How does a small antibody domain grip a mostly helical surface where aromatic and aliphatic side chains lie among charged ones? It has to cover the greasy groups while leaving the charges either paired or in water. This is the problem posed by the site on our target, a DUF1896 family protein.

Target sequence: MEAILQQKLHDYIVSHNPELLLKLQENFSLTTYISDKVAVTMAMVKSLIQEGRTPYDIEELALQEMTAELRPSKFLYLKNILEEEFPDEYNKFSEAGVLTYELVNLIDACQEIFQNAEFSEANEDNRFLRYAVIAQVHDYLL

Starting binder, a nanobody (VHH): QVQLVESGGGLVQAGGSLRLSCAASGSVVSGNDMGWYRQAPGKQRELVAAIDTGGNAQYADSVKGRFTLSRDNAKNTVYLQMNSLKPEDTAVYYCNVLGFPDYWGQGTQVTVSS

In silico complex, binder last:
């Protein structure tokens, strides 16, 4: 179970939070981060096993617990905006193999906007936030 | 090409008021969600107020309760009423169409003195 959860958390970070992945790799702390998150979750896992939950349900609930502070993804939020509102630039970056790198830079460029909005699951669909981010992406691409 | 002209900026003492206007060509205001942005020296441009085509307005927390955004579709104009102004509100103010700001105009300077 631990090895499965470690792999699932790793795959989640790669796809949803590559800015965290890069920071953890730079600090030589990726393995420790993943093992610590899984270890903290194992009490919940043991309780769910004792309740007779299926392995699939346990893995899903454990992943939700381990990723709670990583949601919503700023990376996927900006990727969606870049793809929908700036498709030429999105395609240019994709073809050049730099899309992830540019999106990580955009997270930094939008840091104040995300902080001021207190970016969360409660406001990820907020239009005011979206408009503020679109303007900042436009300024970044100049 | 969209033509937007900001006006109404100036020098005002803290606690004072200003009303900014944004006149647009054609039906740009009546057909679009509109916003006011500001940029202080050395800072990123920030959205301070947005209004949808139905007249529903939203504001940045830093200006909530002090700024009021309105639209006059017959005049193709939006207005930003700024009350209880603070030195922190000092910036160049810009209006634009929300979603696709193609370029920024010259804006209108607002300077709030202590």
């Amino acid at each position: 179970m631990e090895a499965i959860l470690q792999q699932k958390l790793h795959d989640y970070i790669v796809s949803h939070n590559p800015e965290l992945l890069l920071k953890l790799q730079e600090n030589f702390s990726l393995t420790t981060y993943i093992s610590d998150k899984v270890a903290v979750t194992m009490a919940m896992v043991k309780s769910l096993i004792q309740e007779g939950r299926t392995p699939y349900d346990i893995e899903e609930l454990a992943l939700q617990e381990m990723t709670a502070e990583l949601r919503p993804s700023k990376f996927l939020y900006l990727k969606n905006i870049l793809e929908e509102e700036f498709p030429d630039e999105y395609n240019k970056f994709s073809e050049a193999g730099v899309l992830t790198y540019e999106l990580v830079n955009l997270i930094d460029a939008c840091q104040e906007i995300f902080q001021n909005a207190e970016f969360s699951e409660a406001n990820e669909d907020n239009r005011f936030l979206r408009y503020a981010v679109i303007a900042q992406v436009h300024d970044y691409l100049l | 090409q969209v033509q937007l002209v900001e006006s109404g900026g100036g020098l005002v003492q803290a606690g004072g008021s200003l009303r900014l206007s944004c006149a647009a060509s054609g039906s740009v205001v009546s057909g679009n969600d509109m916003g006011w942005y500001r940029q202080a020296p050395g800072k990123q441009r920030e959205l301070v107020a947005a209004i949808d085509t139905g007249g529903n307005a939203q504001y940045a927390d830093s200006v909530k309760g002090r700024f009021t955004l309105s639209r006059d579709n017959a005049k193709n104009t939006v207005y930003l009423q700024m009350n209880s102004l603070k030195p922190e509100d000092t910036a160049v103010y810009y209006c634009n169409v929300l979603g696709f700001p193609d370029y920024w105009g010259q804006g209108t300077q607002v300077t709030v003195s202590s």

All structures and outcomes here are computed by a predictive model rather than measured. Residues are numbered sequentially along each chain, not by an antibody scheme. Each variant makes one substitution in the template, the best design so far, and is compared with it.

Binder Leu98, in the CDR3 loop, rests against target Tyr131. Is the p.Leu98Ile variant a better binder than the template?

Prediction: No, it is expected to bind less well, and no reliable pose emerges. Moving the branch point nearer the backbone may spoil the fit against the ring.

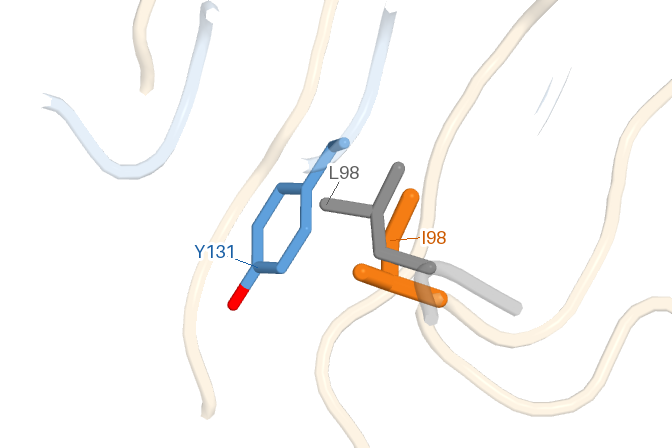
The p.Leu98Ile substitution beside target Tyr131, with the old side chain gray, the new one orange and the target blue. These views use one predicted model apiece and draw its polar contacts as dashes; a bond that most other predictions lack is treated as absent in the text.

Binder Tyr59, in CDR2, only grazes target Phe128. Does p.Tyr59Arg improve binding?

Prediction: No, modelled binding declines. The variant's placement is uncertain, and so faint an original contact does little to explain the loss.

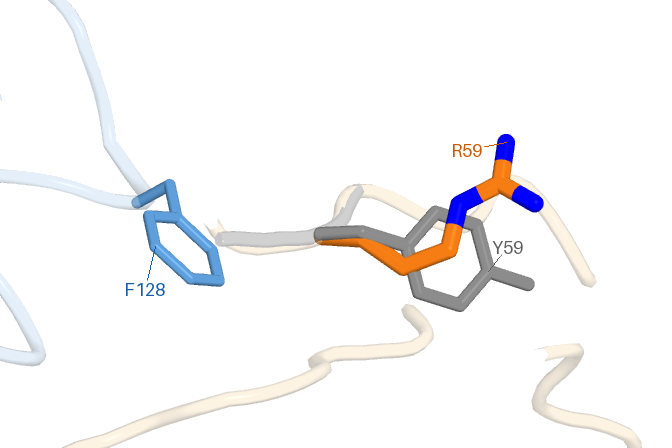
The p.Tyr59Arg substitution with target Phe128.

Binder Gly99, in CDR3, lightly brushes target Glu85, Tyr131 and Ile134. Where does p.Gly99Phe land relative to the template?

Prediction: Below it, with no dependable model of the complex. The ring may lack room, or the loop may need glycine's flexibility.

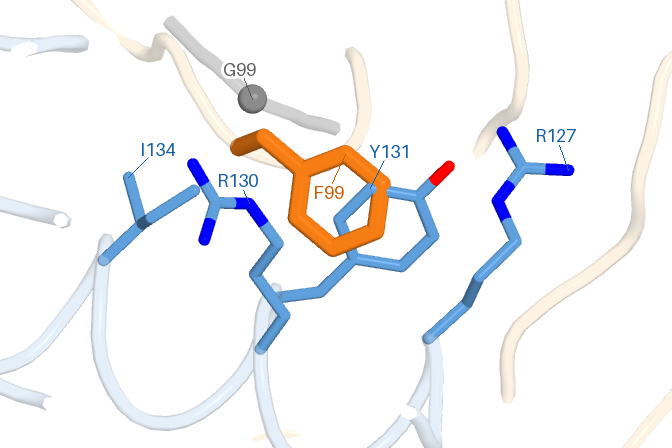
The p.Gly99Phe variant laid onto the template's pose, with target Arg127, Arg130, Tyr131 and Ile134.

The p.Leu98Tyr substitution replaces the binder leucine lying against target Tyr131 with an aromatic residue. Does it make a better binder?

Prediction: Yes, it is predicted to bind far better and becomes the template. Tyr98 contacts both target Tyr131 and Ile134 and hydrogen-bonds to Arg130. Its broad ring probably covers this patch more fully than leucine or isoleucine can. Elsewhere, binder Tyr37 gains a hydrogen bond to the target Tyr131 backbone, and binder Ala50 and Pro101 meet target Tyr131 and Phe86, respectively. The backbones of binder Pro101 and Asp102 lose their hydrogen bonds to target His138.

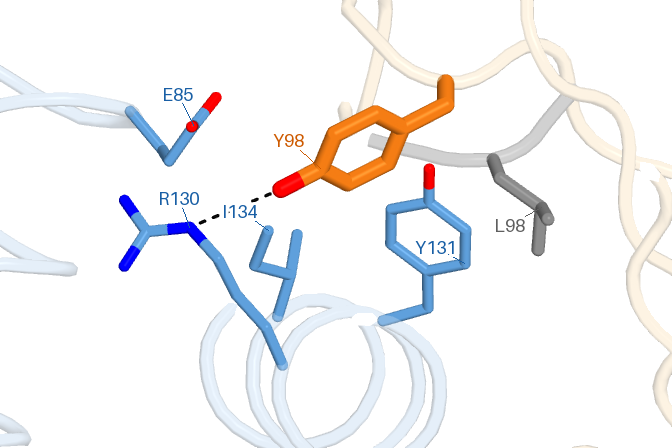
The p.Leu98Tyr substitution with target Glu85, Arg130, Tyr131 and Ile134.

Binder Asp102, in CDR3, now only skims target Phe86 and His138. Does p.Asp102Gln improve binding?

Prediction: No, computed binding declines. Gln102 hydrogen-bonds to target Glu85 and leans on Phe86, while binder Asp52 gains a salt bridge to target Arg127. These added contacts leave the decline unexplained.

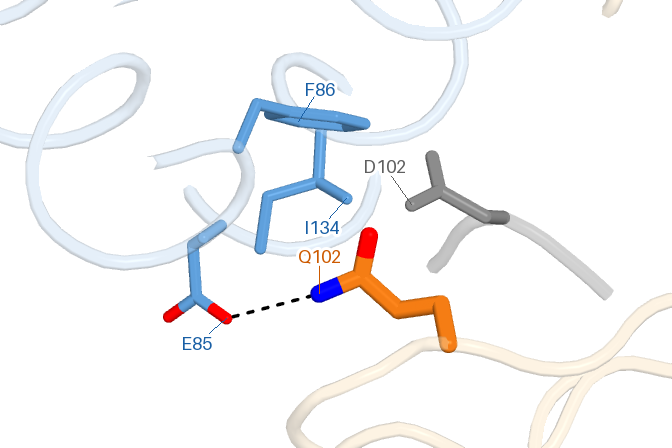
The p.Asp102Gln substitution with target Glu85, Phe86 and Ile134, the old binder laid onto the new pose.

Binder Asp33, in CDR1, forms a salt bridge with target Arg127 and both touches and hydrogen-bonds to Tyr131. Where does p.Asp33Glu land?

Prediction: Below the template. Glu33 keeps the same interactions, so the contacts give no reason. Possibly the longer side chain is harder to hold in place.

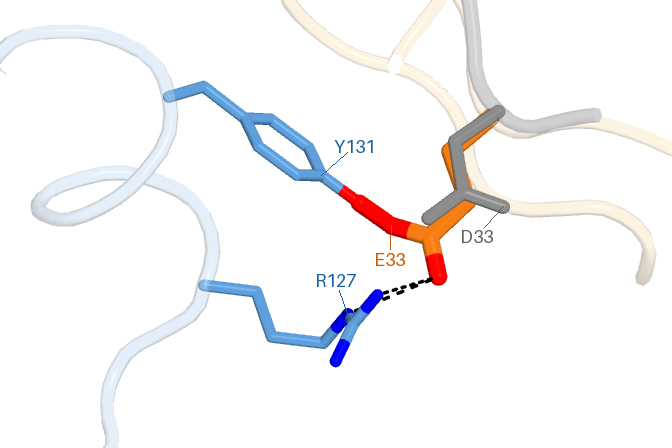
The p.Asp33Glu substitution with target Arg127 and Tyr131.

Binder Gln58, in CDR2, lies against target Phe128. Is the p.Gln58Tyr variant a better binder?

Prediction: No, it is expected to be a far poorer one, and it cannot be placed with confidence. Aromatic rings often pair well, but a rigid tyrosine may not fit where the flexible glutamine does.

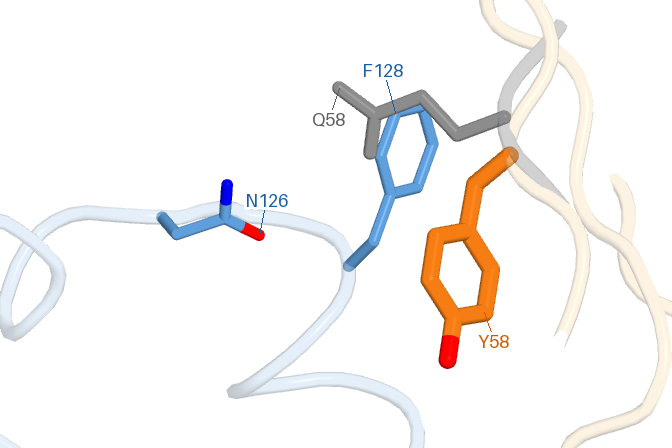
The p.Gln58Tyr substitution with target Asn126 and Phe128.

Binder Pro101, in CDR3, nestles against target Phe86 and Ile134. Does p.Pro101Lys improve binding?

Prediction: No, predicted binding falls sharply, with no trustworthy pose. A long, charged side chain probably sits badly beside these nonpolar residues.

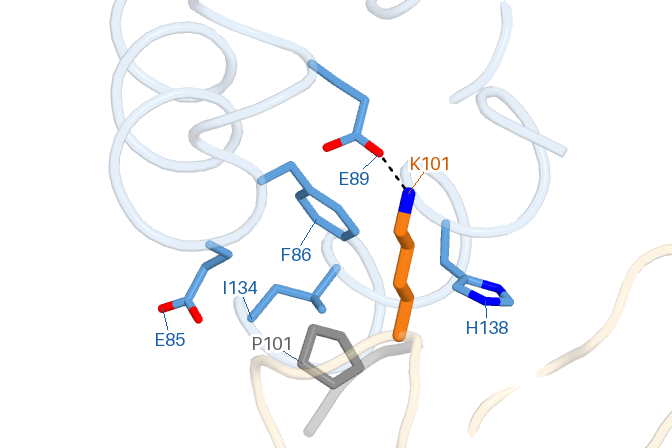
The p.Pro101Lys substitution with target Glu85, Phe86, Glu89, Ile134 and His138.

The p.Gln58Thr substitution shortens the binder's CDR2 side chain that rests on target Phe128. Where does this variant land?

Prediction: Far below the template, and its binding geometry is unresolved. Since both a shorter and a bulkier residue fare badly, glutamine's combination of reach and slimness may be what matters.

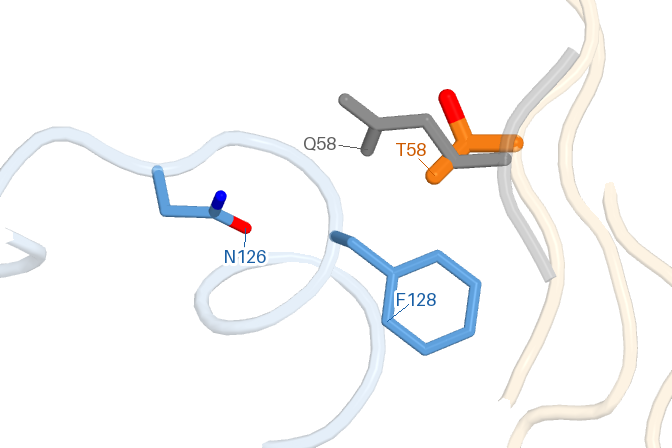
The p.Gln58Thr substitution with target Asn126 and Phe128.

The p.Asp102Ile substitution puts a nonpolar residue in place of the binder aspartate at the fringe of target Phe86 and His138. Does it make a better binder?

Prediction: Yes, it is modelled as the better binder and becomes the template, retaining Tyr98. Ile102 fits against target Glu85, Phe86 and Ile134, and its backbone hydrogen-bonds to that of Glu85. A branched hydrocarbon plausibly suits this largely greasy spot better than aspartate or glutamine.

The pose also shifts. In the binder framework, Tyr37, Gln44 and Arg45 settle against target Tyr131, Asp139 and His138, respectively. Binder Gln44 loses its hydrogen bond to the target Ala109 backbone, binder Arg45 its salt bridge to target Asp139, and binder Pro101 its contact with target Phe86.

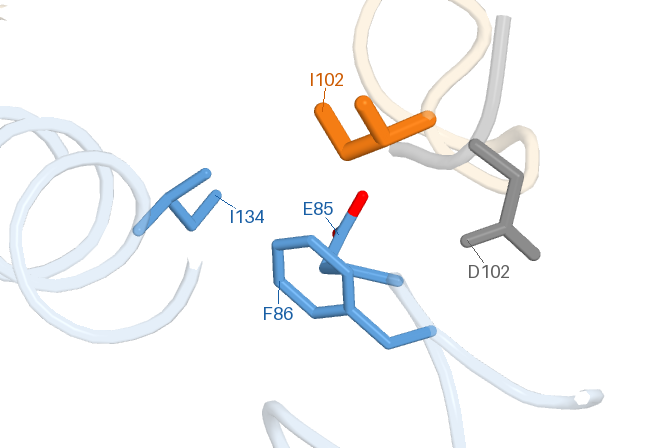
The p.Asp102Ile substitution with target Glu85, Phe86 and Ile134, the old binder laid onto the new pose.

In this template, binder Tyr59 still makes only glancing contact with target Phe128. Does p.Tyr59Arg improve binding here?

Prediction: No, expected binding declines again. Arg59 reaches Phe128 just as faintly, so the contacts offer no explanation. The tyrosine may instead support the nanobody's own structure.

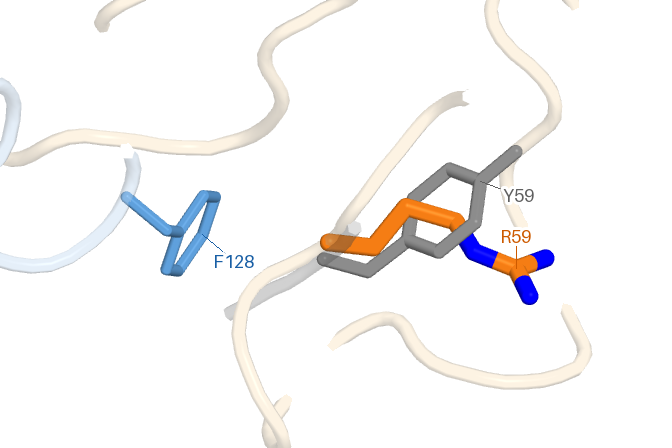
The p.Tyr59Arg substitution beside target Phe128.

Binder Pro101 now sits against target Pro87. Where does p.Pro101Gly land relative to the template?

Prediction: Above it, and the substitution is carried forward. The Gly101 backbone hydrogen-bonds to the backbone of target Glu84 and to Glu85, and the backbone of binder Gly99 also gains a bond to target Glu85. Removing the proline ring frees a backbone NH and loosens the loop. Lysine would do that too, so glycine's small size may be important, although lysine was tried in an earlier template.

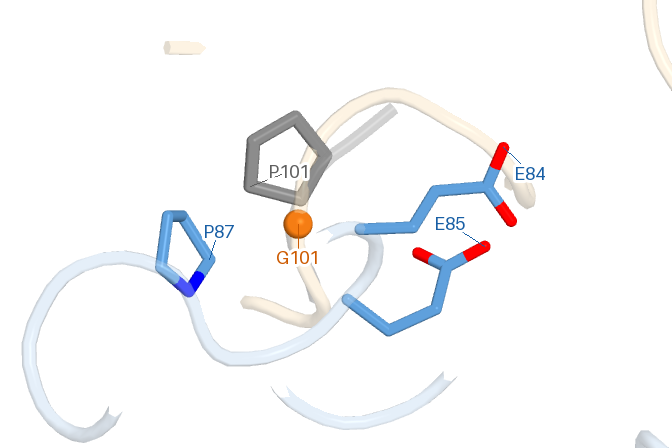
The p.Pro101Gly substitution with target Glu84, Glu85 and Pro87.

Binder Gly99 now holds target Glu85 through its backbone. Is the p.Gly99Lys variant a better binder?

Prediction: No, it is predicted to be far poorer. Lys99 finds no lasting partner, and the pose shifts. Binder Arg45 trades target His138 for a salt bridge with Asp139, which binder Gln44 releases. Binder Gln58 hydrogen-bonds to the target Phe128 backbone, and binder Phe100 meets target Pro87. Taken with the phenylalanine result, this suggests that the loop tolerates a large side chain poorly at position 99.

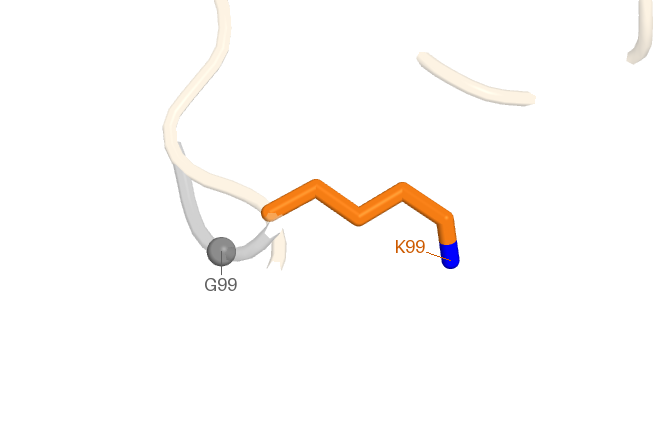
The p.Gly99Lys substitution, the old binder laid onto the new pose, with no target residue near enough to draw.

Binder Tyr98 covers target Tyr131 and Ile134 in the current template. Does p.Tyr98Asp improve binding?

Prediction: No, computed binding drops steeply, and no convincing pose is found. Aspartate probably gives up the ring's broad contact while pressing a charge onto a nonpolar patch.

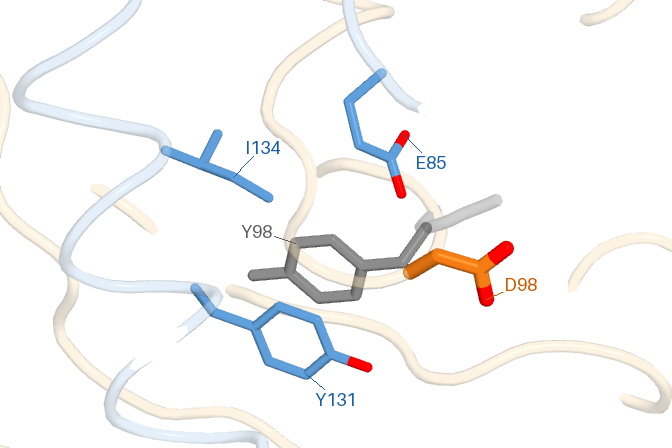
The p.Tyr98Asp variant laid onto the template's pose, with target Glu85, Tyr131 and Ile134.

Binder Ile102 touches target Glu85, Phe86 and Ile134 and shares a backbone hydrogen bond with Glu85. Where does p.Ile102Val land?

Prediction: About on par, so the template keeps isoleucine. Val102 retains the backbone bond and the contact with target Phe86, which may be the essential interactions at this position.

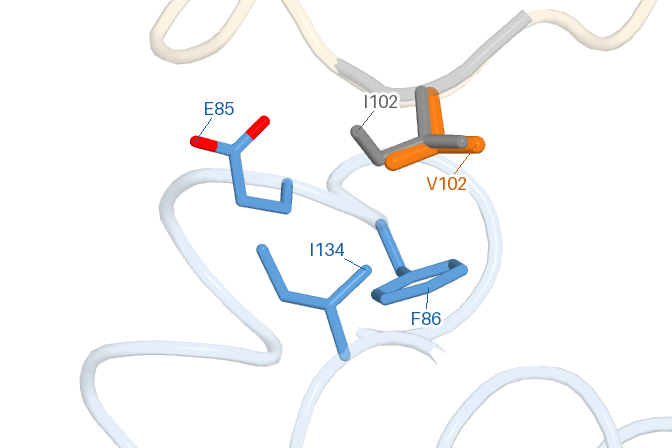
The p.Ile102Val substitution with target Glu85, Phe86 and Ile134.

The best design overall combines p.Leu98Tyr, p.Pro101Gly and p.Asp102Ile. It is predicted to bind far better than the starting nanobody, and its interface is modelled with confidence.

Final sequence: QVQLVESGGGLVQAGGSLRLSCAASGSVVSGNDMGWYRQAPGKQRELVAAIDTGGNAQYADSVKGRFTLSRDNAKNTVYLQMNSLKPEDTAVYYCNVYGFGIYWGQGTQVTVSS

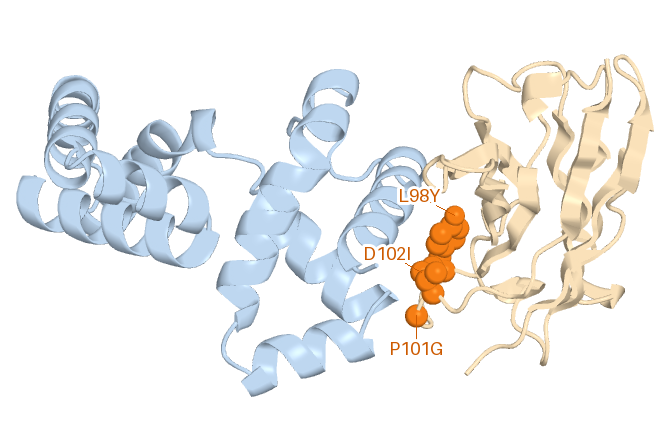
The whole final complex, with the target pale blue, the binder pale orange and the side chains that differ from the start as orange spheres.

For this target, the predictions favor a CDR3 that combines nonpolar contact with backbone hydrogen bonding. That means tyrosine at binder position 98 over target Tyr131 and Ile134, isoleucine or valine at binder position 102 against target Phe86, and glycines at binder positions 99 and 101, where the loop approaches target Glu84 and Glu85.

Outside CDR3, they favor keeping the binder's short, acidic Asp33 beside target Arg127 and Tyr131, and its Gln58 on target Phe128. Binder Tyr37, Leu47 and Ala50 cover the target stretch from Phe128 to Ala135, while binder Gln44, Arg45 and Trp104 engage target His138 and Asp139, though no variant tests these supporting residues.

In the binder, the predictions argue against large side chains at 99, lysine at 101, aspartate or isoleucine at 98, aspartate or glutamine at 102, a longer acid at 33, tyrosine or threonine at 58, and arginine at 59.